# Design review: a nanobody against a Cytophagales sorting domain

This site asked a binder to cover exposed nonpolar side chains while accommodating the positive charges beside them. Its strands carried aromatic and aliphatic residues alongside a lysine and an arginine, and a short hydrophobic loop lay nearby. The target was a secretion system C-terminal sorting domain-containing protein from Cytophagales, and the binder was a nanobody (VHH).

Target sequence: MYNKLIILTFALFLSMTAMAQEVNTNVVSAETSFYNSSVDLNKNRIEIYPNPAVEYVVVQINNSTLENAEFELHSLIGNEIKIDAENLGNGRYKIPVKNYATGYYFVVVKDEATRFKKAFRFLKN

Starting binder: QVQLQESGGGLVQPGGSLTLSCAASGYTDSIVAMGWFRQAPGKENEGVAAIDVKDSIATYADSVKGRFTISRDNAKDTVYLRMNSLKPEDTAIYYCASLVERYGGYIFSDYWGQGTQVTVSS

Predicted structure:
Amino acid sequence: MYNKLIILTFALFLSMTAMAQEVNTNVVSAETSFYNSSVDLNKNRIEIYPNPAVEYVVVQINNSTLENAEFELHSLIGNEIKIDAENLGNGRYKIPVKNYATGYYFVVVKDEATRFKKAFRFLKN
Amino acid sequence: QVQLQESGGGLVQPGGSLTLSCAASGYTDSIVAMGWFRQAPGKENEGVAAIDVKDSIATYADSVKGRFTISRDNAKDTVYLRMNSLKPEDTAIYYCASLVERYGGYIFSDYWGQGTQVTVSS
Repeated sequence: MYNKLIILTFALFLSMTAMAQEVNTNVVSAETSFYNSSVDLNKNRIEIYPNPAVEYVVVQINNSTLENAEFELHSLIGNEIKIDAENLGNGRYKIPVKNYATGYYFVVVKDEATRFKKAFRFLKN
Repeated sequence: QVQLQESGGGLVQPGGSLTLSCAASGYTDSIVAMGWFRQAPGKENEGVAAIDVKDSIATYADSVKGRFTISRDNAKDTVYLRMNSLKPEDTAIYYCASLVERYGGYIFSDYWGQGTQVTVSS
């Protein structure tokens, strides 16, 4: 027995998710971290450390398929902070954060060539 | 589903004070932060203040630091924005939003409030 209310609720959820994506240019750009349905769940597995961070945060991309990884830092209220990530080799990138105020931030990892974009939250002490 | 209910907008004189409130209801267990955003006429949305729901660490836009205070009611999923020393440039529609955790990641909530007008004018 098929439930029309479940279908309607799902459609509304998708619409509201699209609206949230439209607003992200002026707010914290947070995207869902999800596993790819193509069965390669371990590809581009990202770890962020230390958390809390004091002087820097490391982005570690395991089993990377990214071609040109780029990094953004966003405050909790959505302000983009220009950064230069240092490539440490073996899929690790260092982002200095010493001079930023205490608070929550997002590291956005993106690669236009592979259409990859994910955000990860950390606390700066 | 998360629903956000805003209140507290209005007309105030320069130098005045106003407090906005935003109550979250529905599926609120996944909310990790709540915040306020504003849009002035002819401008893009900007973040004003946000607060983490577990440790209450707040983040503010530089333009409002020292004048605005975001706070959270410990017993409720409600946040407040206390706005002091209001200026004409604070005139905007203020929107409440929530940041939720889903499926091992973070997304903004499906709801933005309808917005509440704050007008700072003589």

All structures and binding outcomes here were computed predictions, not measurements. Numbering is sequential along each chain and follows no antibody scheme. Each candidate was made from, and compared with, the best design so far, called the baseline.

At the start, binder A33, F37, A50 and T59 met the target loop at L76 and I77. In CDR2, binder D52, D55 and I57 gathered around target Y104, while L99 in CDR3 rested on target F106.

## 1. Candidate A50M, L99V, G105Q

Binder A50 in CDR2 touched target L76. In CDR3, L99 lay against target F106 and G105 had no stable contact. The prediction gave reason to expect stronger binding with A50M, L99V and G105Q, and all three were kept.

In a shifted pose, M50 reached both target L76 and I77, Q105 met target K118, and V99 only grazed target F106, which binder F108 now touched. The longer methionine plausibly covered the hydrophobic loop better, although its contribution was not isolated.

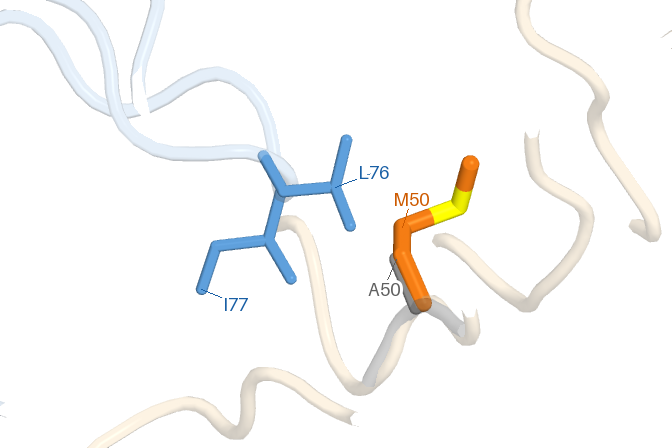
A50M beside target L76 and I77, with the old binder laid onto the new pose (old side chain gray, new orange, target residues blue). The close-ups each come from a single predicted structure, whose polar contacts are dashed; the text counts only contacts that most of the models share.

## 2. Candidate Y106I

Binder Y106 in CDR3 lay across target F106, F120 and R121. Y106I brought a predicted affinity gain and entered the baseline.

I106 kept those partners and added target A119, including a hydrogen bond between their backbones. The pose moved, bringing binder V32 against target R121. A compact, β-branched side chain may have let CDR3 settle closer to the target strand.

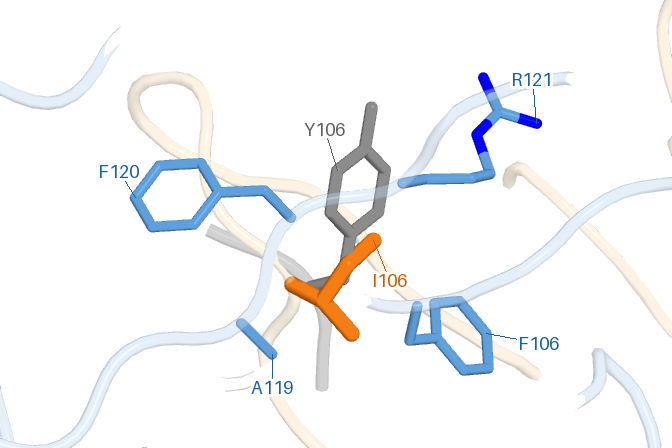
Y106I with target F106, A119, F120 and R121, the old binder laid onto the new pose.

## 3. Candidate D55K, V99S, I107Q

Binder D55 hydrogen-bonded to target Y104, V99 by now rested on target F106, and I107 in CDR3 had no steady partner. In the presence of D55K, V99S and I107Q, predicted binding appeared greatly diminished, and the baseline stood.

No reliable pose emerged. Reversing the charge beside the target tyrosine or making a hydrophobic contact polar could each have contributed.

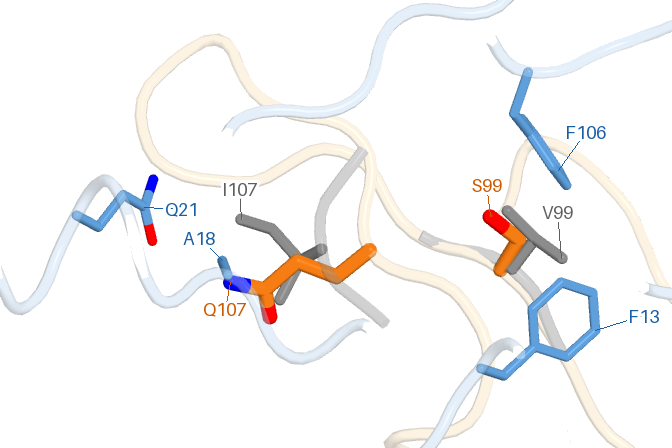
I107Q and V99S laid onto the earlier pose, with target F13, A18, Q21 and F106.

## 4. Candidate A33L, D52I, Q105D

Binder A33 in CDR1 touched target L76, D52 contacted target Y104 and formed a salt bridge with target R121, and Q105 lay on target K118 and F120. With A33L, D52I and Q105D included, the binder was expected to fall far below the baseline, so the edits were dropped.

The complex could not be placed confidently. Losing the salt bridge was one plausible cause, inseparable from the other changes.

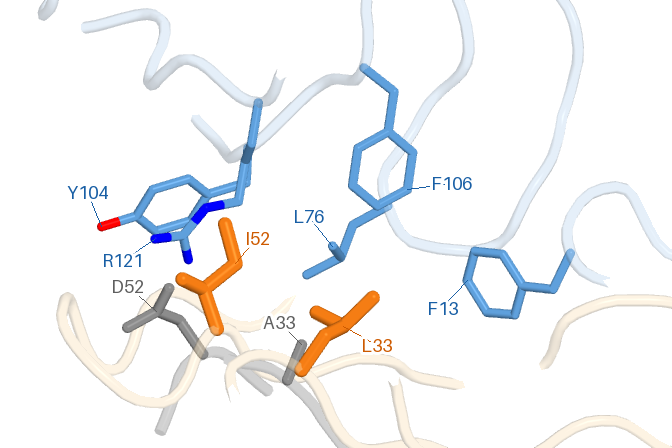
D52I and A33L laid onto the earlier pose, near target L76, Y104, F106 and R121.

## 5. Candidate I51Y

Binder I51 in CDR2 only brushed target L76. There was reason to expect much weaker binding from I51Y, which was not kept.

No dependable pose formed, and so marginal a contact did not explain the loss. This position usually faces a nanobody's core, where tyrosine might have distorted CDR2.

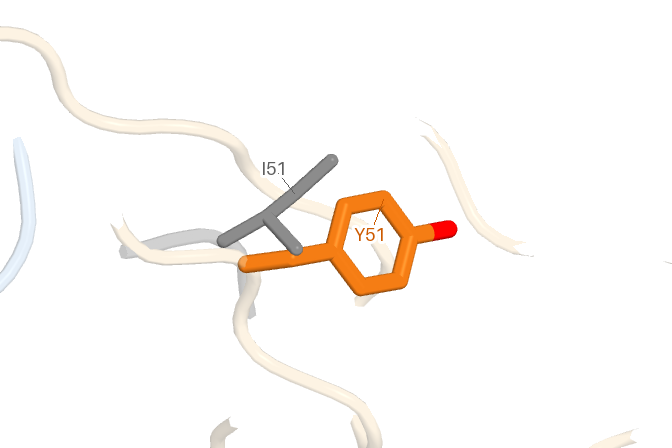
I51Y, with no target residue close enough to be drawn.

## 6. Candidate V32Y, D55M, Q105L

Binder V32 in CDR1 touched target R121, D55 hydrogen-bonded to target Y104, and Q105 contacted target K118 and F120. Together, V32Y, D55M and Q105L gave a large predicted affinity loss and were discarded.

The binding geometry was unresolved. Methionine could not reproduce the aspartate's hydrogen bonding, and the new tyrosine may have crowded the target arginine.

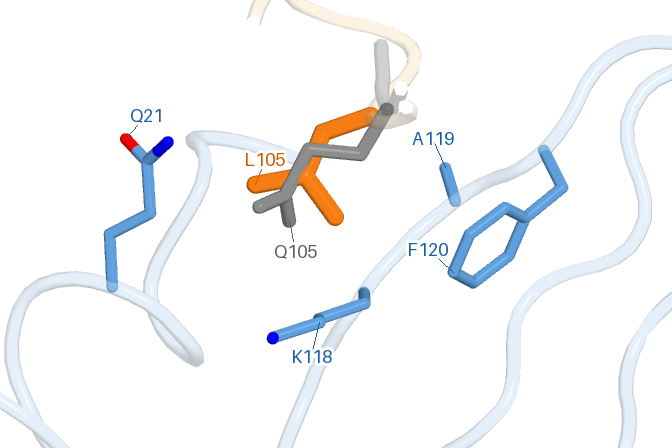
Q105L laid onto the earlier pose, with target Q21, K118, A119 and F120.

## 7. Candidate I106L

Binder I106 contacted target F106, A119, F120 and R121, with a backbone hydrogen bond to A119. With I106L present, modelled binding appeared sharply diminished, and isoleucine stayed.

No credible pose remained. Because the two residues are isomers, shape probably mattered more than hydrophobicity. The original tyrosine had supported a pose, however, so β-branching was not an absolute requirement.

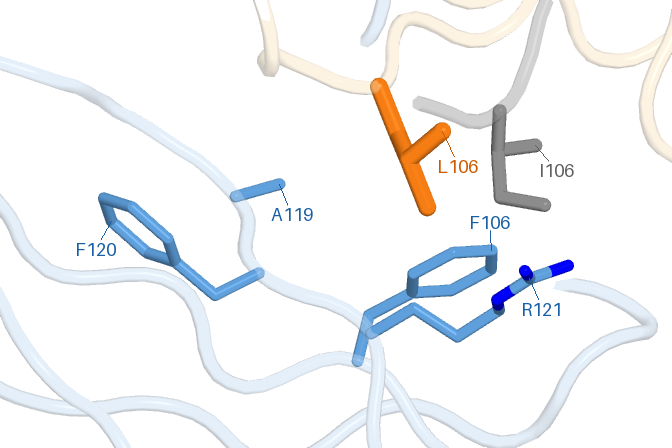
I106L with target F106, A119, F120 and R121.

## 8. Candidate M50A, Q105L, I106Y

Binder M50 covered target L76 and I77, Q105 touched target K118 and F120, and I106 lay on target F106 and A119 through R121. Carrying M50A, Q105L and I106Y, the binder was predicted to underperform badly, and the baseline held.

Its placement was uncertain. The two reversions probably surrendered useful packing, but the starting design had docked with both residues, so Q105L or the combination may also have mattered.

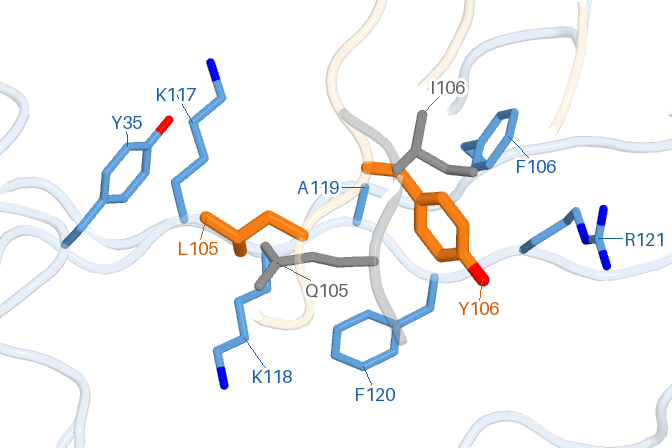
I106Y and Q105L near target F106, K118, A119, F120 and R121.

## 9. Candidate F108L, S109Y

In this baseline's CDR3, F108 lay on target L12, F13 and M16, while S109 grazed target F13 and L14. The calculation gave reason to expect stronger binding from F108L and S109Y, and both were carried forward.

The pose shifted and L108 settled on target F106. Y109 lay against target G78 and hydrogen-bonded to the backbone of target S75, L76 and G78. This grip on the loop may have outweighed two losses: binder A33 left target L76, and binder I106 lost its backbone hydrogen bond to target A119.

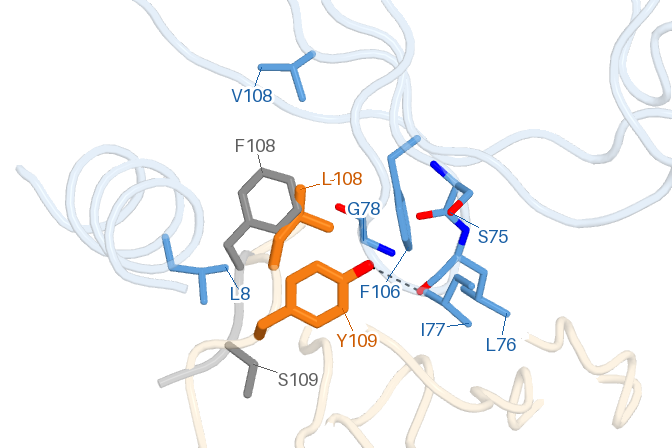
F108L and S109Y with target S75 through G78, F106 and V108.

## 10. Candidate V32I, M34I, K54D

Binder V32 in CDR1 and K54 in CDR2 each only skimmed target R121, and M34 in CDR1 had no lasting contact. V32I, M34I and K54D produced a predicted affinity gain and joined the baseline.

I32 pressed against target R121 and D54 formed a salt bridge with it, while I34 remained out of contact. As the pose adjusted, binder I106 regained target F120, L108 gained target A119, and Q105 loosened from target K118. Replacing a like charge with an opposite one beside the arginine was a likely benefit, though untested alone.

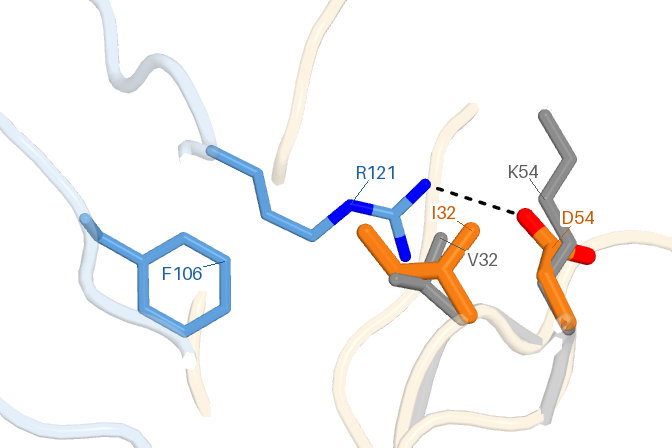
V32I and K54D with target F106 and R121, the old binder laid onto the new pose.

## 11. Candidate Q105G, Y109S

Binder Q105 scarcely reached target K118, whereas Y109 hydrogen-bonded to the target loop's backbone. In the presence of Q105G and Y109S, computed binding appeared much diminished, and neither reversion was kept.

In the altered pose, S109 had no stable contact and G105 grazed target A119. Binder A33 returned to target L76, and L108 lost target A119. Serine was probably too short to replace the tyrosine's hydrogen bonds, although glycine could also have loosened CDR3.

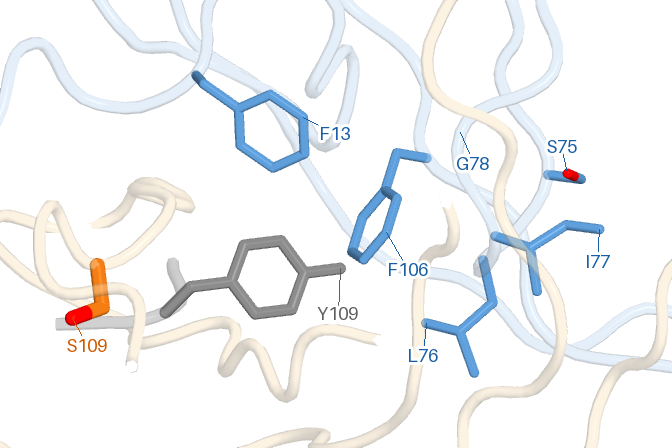
Y109S with target F13, S75 through G78, and F106.

## 12. Candidate I57P, T59G, D110F

In the binder's CDR2, I57 lay on target Y104 and L123, and T59 on target L76 and I77. D110 in CDR3 had no steady partner. As long as I57P, T59G and D110F were included, predicted binding fell far short of the baseline, which was retained.

No convincing pose was found. Proline and glycine both tend to destabilize strands and may have disrupted this part of the binding face.

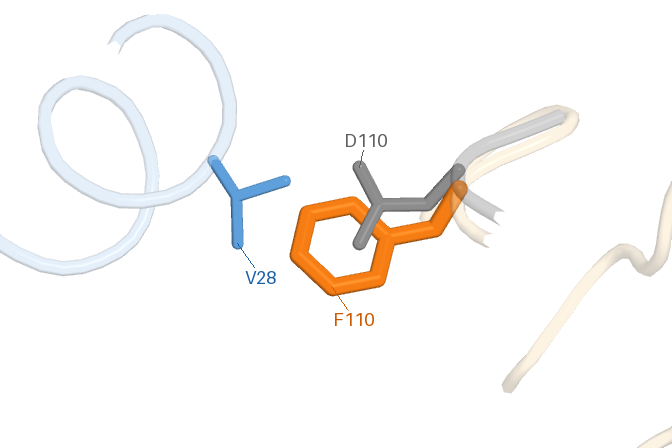
D110F laid onto the earlier pose, with target V28.

## 13. Candidate I51Y, D55I, T59W

Binder I51 brushed target L76, D55 hydrogen-bonded to target Y104, and T59 touched target L76 and I77. There was reason to expect far weaker binding from I51Y, D55I and T59W, and they were set aside.

The pose was indeterminate. I51Y alone had already caused a large predicted loss, so little could be learned about the other two edits.

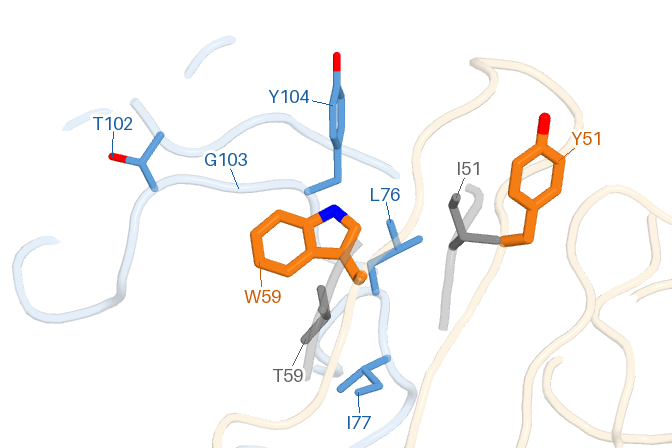
T59W and I51Y with target L76, I77, T102, G103 and Y104.

## 14. Candidate L108F

Binder L108 rested on target F106 and A119. L108F gave a predicted affinity loss, and leucine remained.

F108 kept both partners and added target V108, but the pose moved and binder framework residue F37 lost target I77. The larger ring seemingly gained local contact at the expense of fit elsewhere.

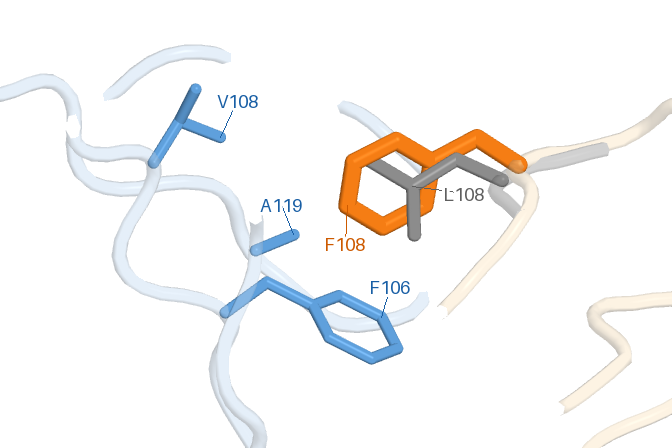
L108F with target F106, V108 and A119, the old binder laid onto the new pose.

## 15. Candidate D52G, I57V, L108I

Binder D52 engaged target Y104 and R121, I57 touched target Y104 and L123, and L108 met target F106 and A119. With D52G, I57V and L108I present, predicted binding appeared severely diminished, and none was adopted.

No trustworthy pose resulted. Removing the D52 salt bridge was the most obvious suspect, but I106L had shown that conservative aliphatic edits could also be costly.

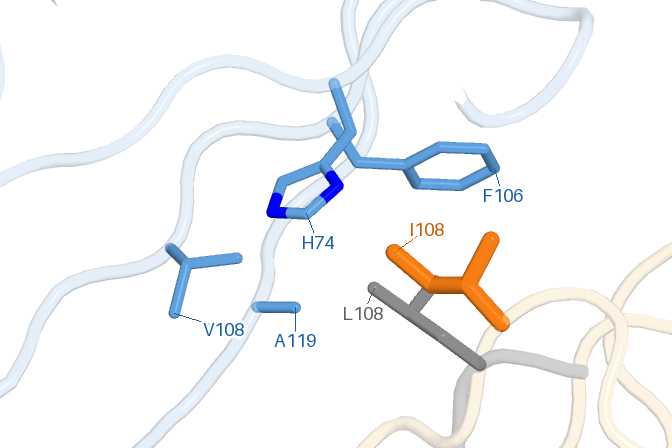
L108I with target H74, F106, V108 and A119.

## 16. Candidate I32D, D52Q, Q105M

Binder I32 leaned on target R121, D52 paired with that arginine and touched target Y104, and Q105 skimmed target K118. With I32D, D52Q and Q105M included, the binder was expected to trail far behind, leaving the baseline unchanged.

Its position could not be resolved. A new acid at binder position 32 apparently did not compensate for neutralizing D52, and may itself have sacrificed packing.

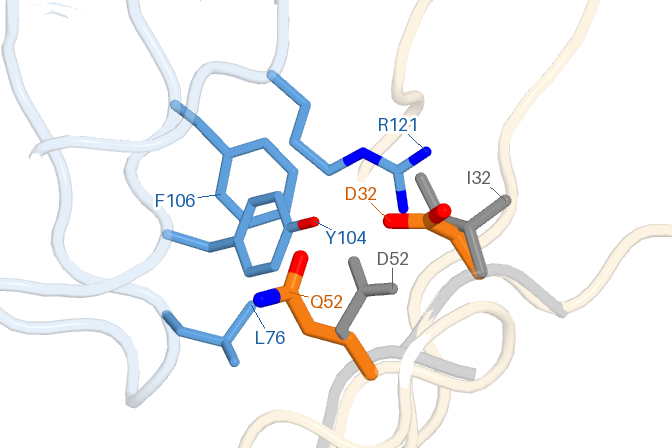
D52Q and I32D laid onto the earlier pose, with target L76, Y104, F106 and R121.

## 17. Candidate V100T

Binder V100 in CDR3 made no persistent target contact. The prediction gave reason to expect stronger binding from V100T, which entered the baseline.

The pose shifted, but T100 also lacked a steady partner, so contacts did not explain the gain. The hydroxyl may have influenced the conformation of CDR3.

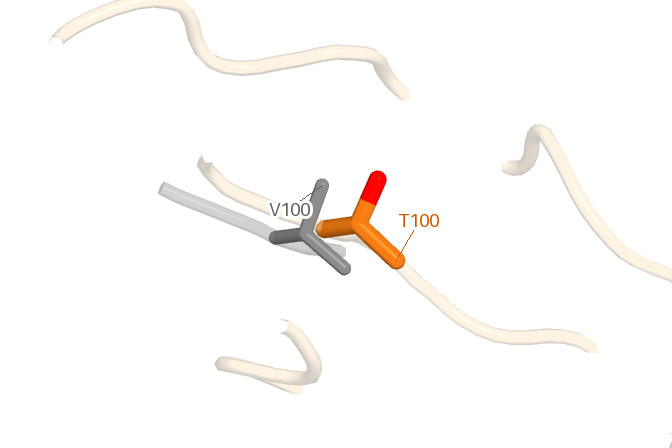
V100T, with no target residue near enough to be drawn.

## 18. Candidate D55I

Binder D55 lay against target Y104 and hydrogen-bonded to it. D55I brought a large predicted affinity loss and was dropped.

I55 still touched target Y104 in a shifted pose, but the hydrogen bond was gone. This single edit suggested that nonpolar contact could not replace the carboxylate, consistent with the earlier candidates containing D55K, D55M or D55I.

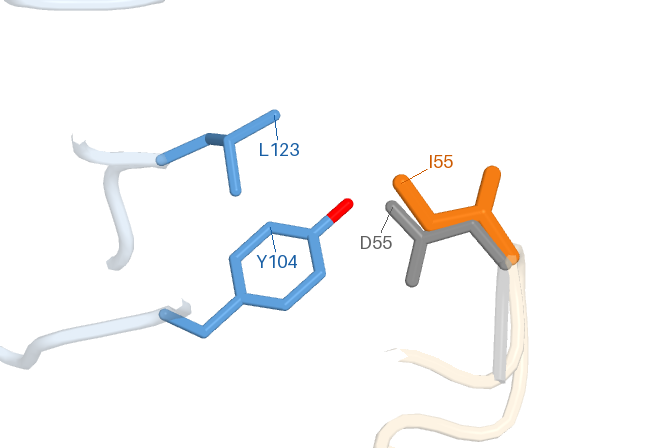
D55I with target Y104 and L123, the old binder laid onto the new pose.

## The resulting design

Candidate 17 was the best overall, with a confidently modelled interface and far better predicted binding than the start. It carried V32I, M34I, A50M, K54D, L99V, V100T, G105Q, Y106I, F108L and S109Y.

Final binder: QVQLQESGGGLVQPGGSLTLSCAASGYTDSIIAIGWFRQAPGKENEGVAMIDVDDSIATYADSVKGRFTISRDNAKDTVYLRMNSLKPEDTAIYYCASVTERYGQIILYDYWGQGTQVTVSS

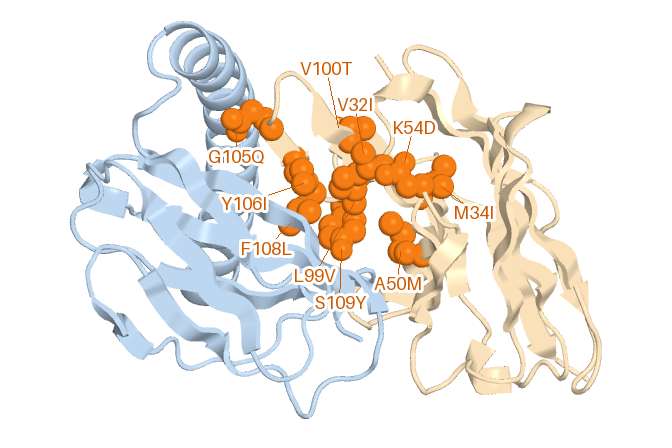
The whole final complex, with the target pale blue, the binder pale orange and side chains that differ from the start as orange spheres.

## What this target wants from a binder

Around target Y104 and R121, the predictions favored an acidic CDR2, with binder D52 and D54 forming salt bridges to the arginine and D55 hydrogen-bonding to the tyrosine. Aliphatic side chains flanked these acids, with binder I32 on target R121 and I57 on target Y104 and L123.

Over target F106 and its neighboring strand, they favored the compact aliphatic binder residues V99, I106 and L108. Single edits supported isoleucine over tyrosine or leucine at 106, and leucine over phenylalanine at 108. At the target loop, the favored arrangement combined packing from binder F37, M50 and T59 with Y109, long enough to hydrogen-bond to the loop backbone. Binder T100 was also preferred, without steady contact.

The predictions argued most directly against I51Y, D55I and I106L, and less strongly against L108F. Removing binder D52 or Y109, or putting proline and glycine at 57 and 59, also looked unfavorable, though that evidence came only from combined edits.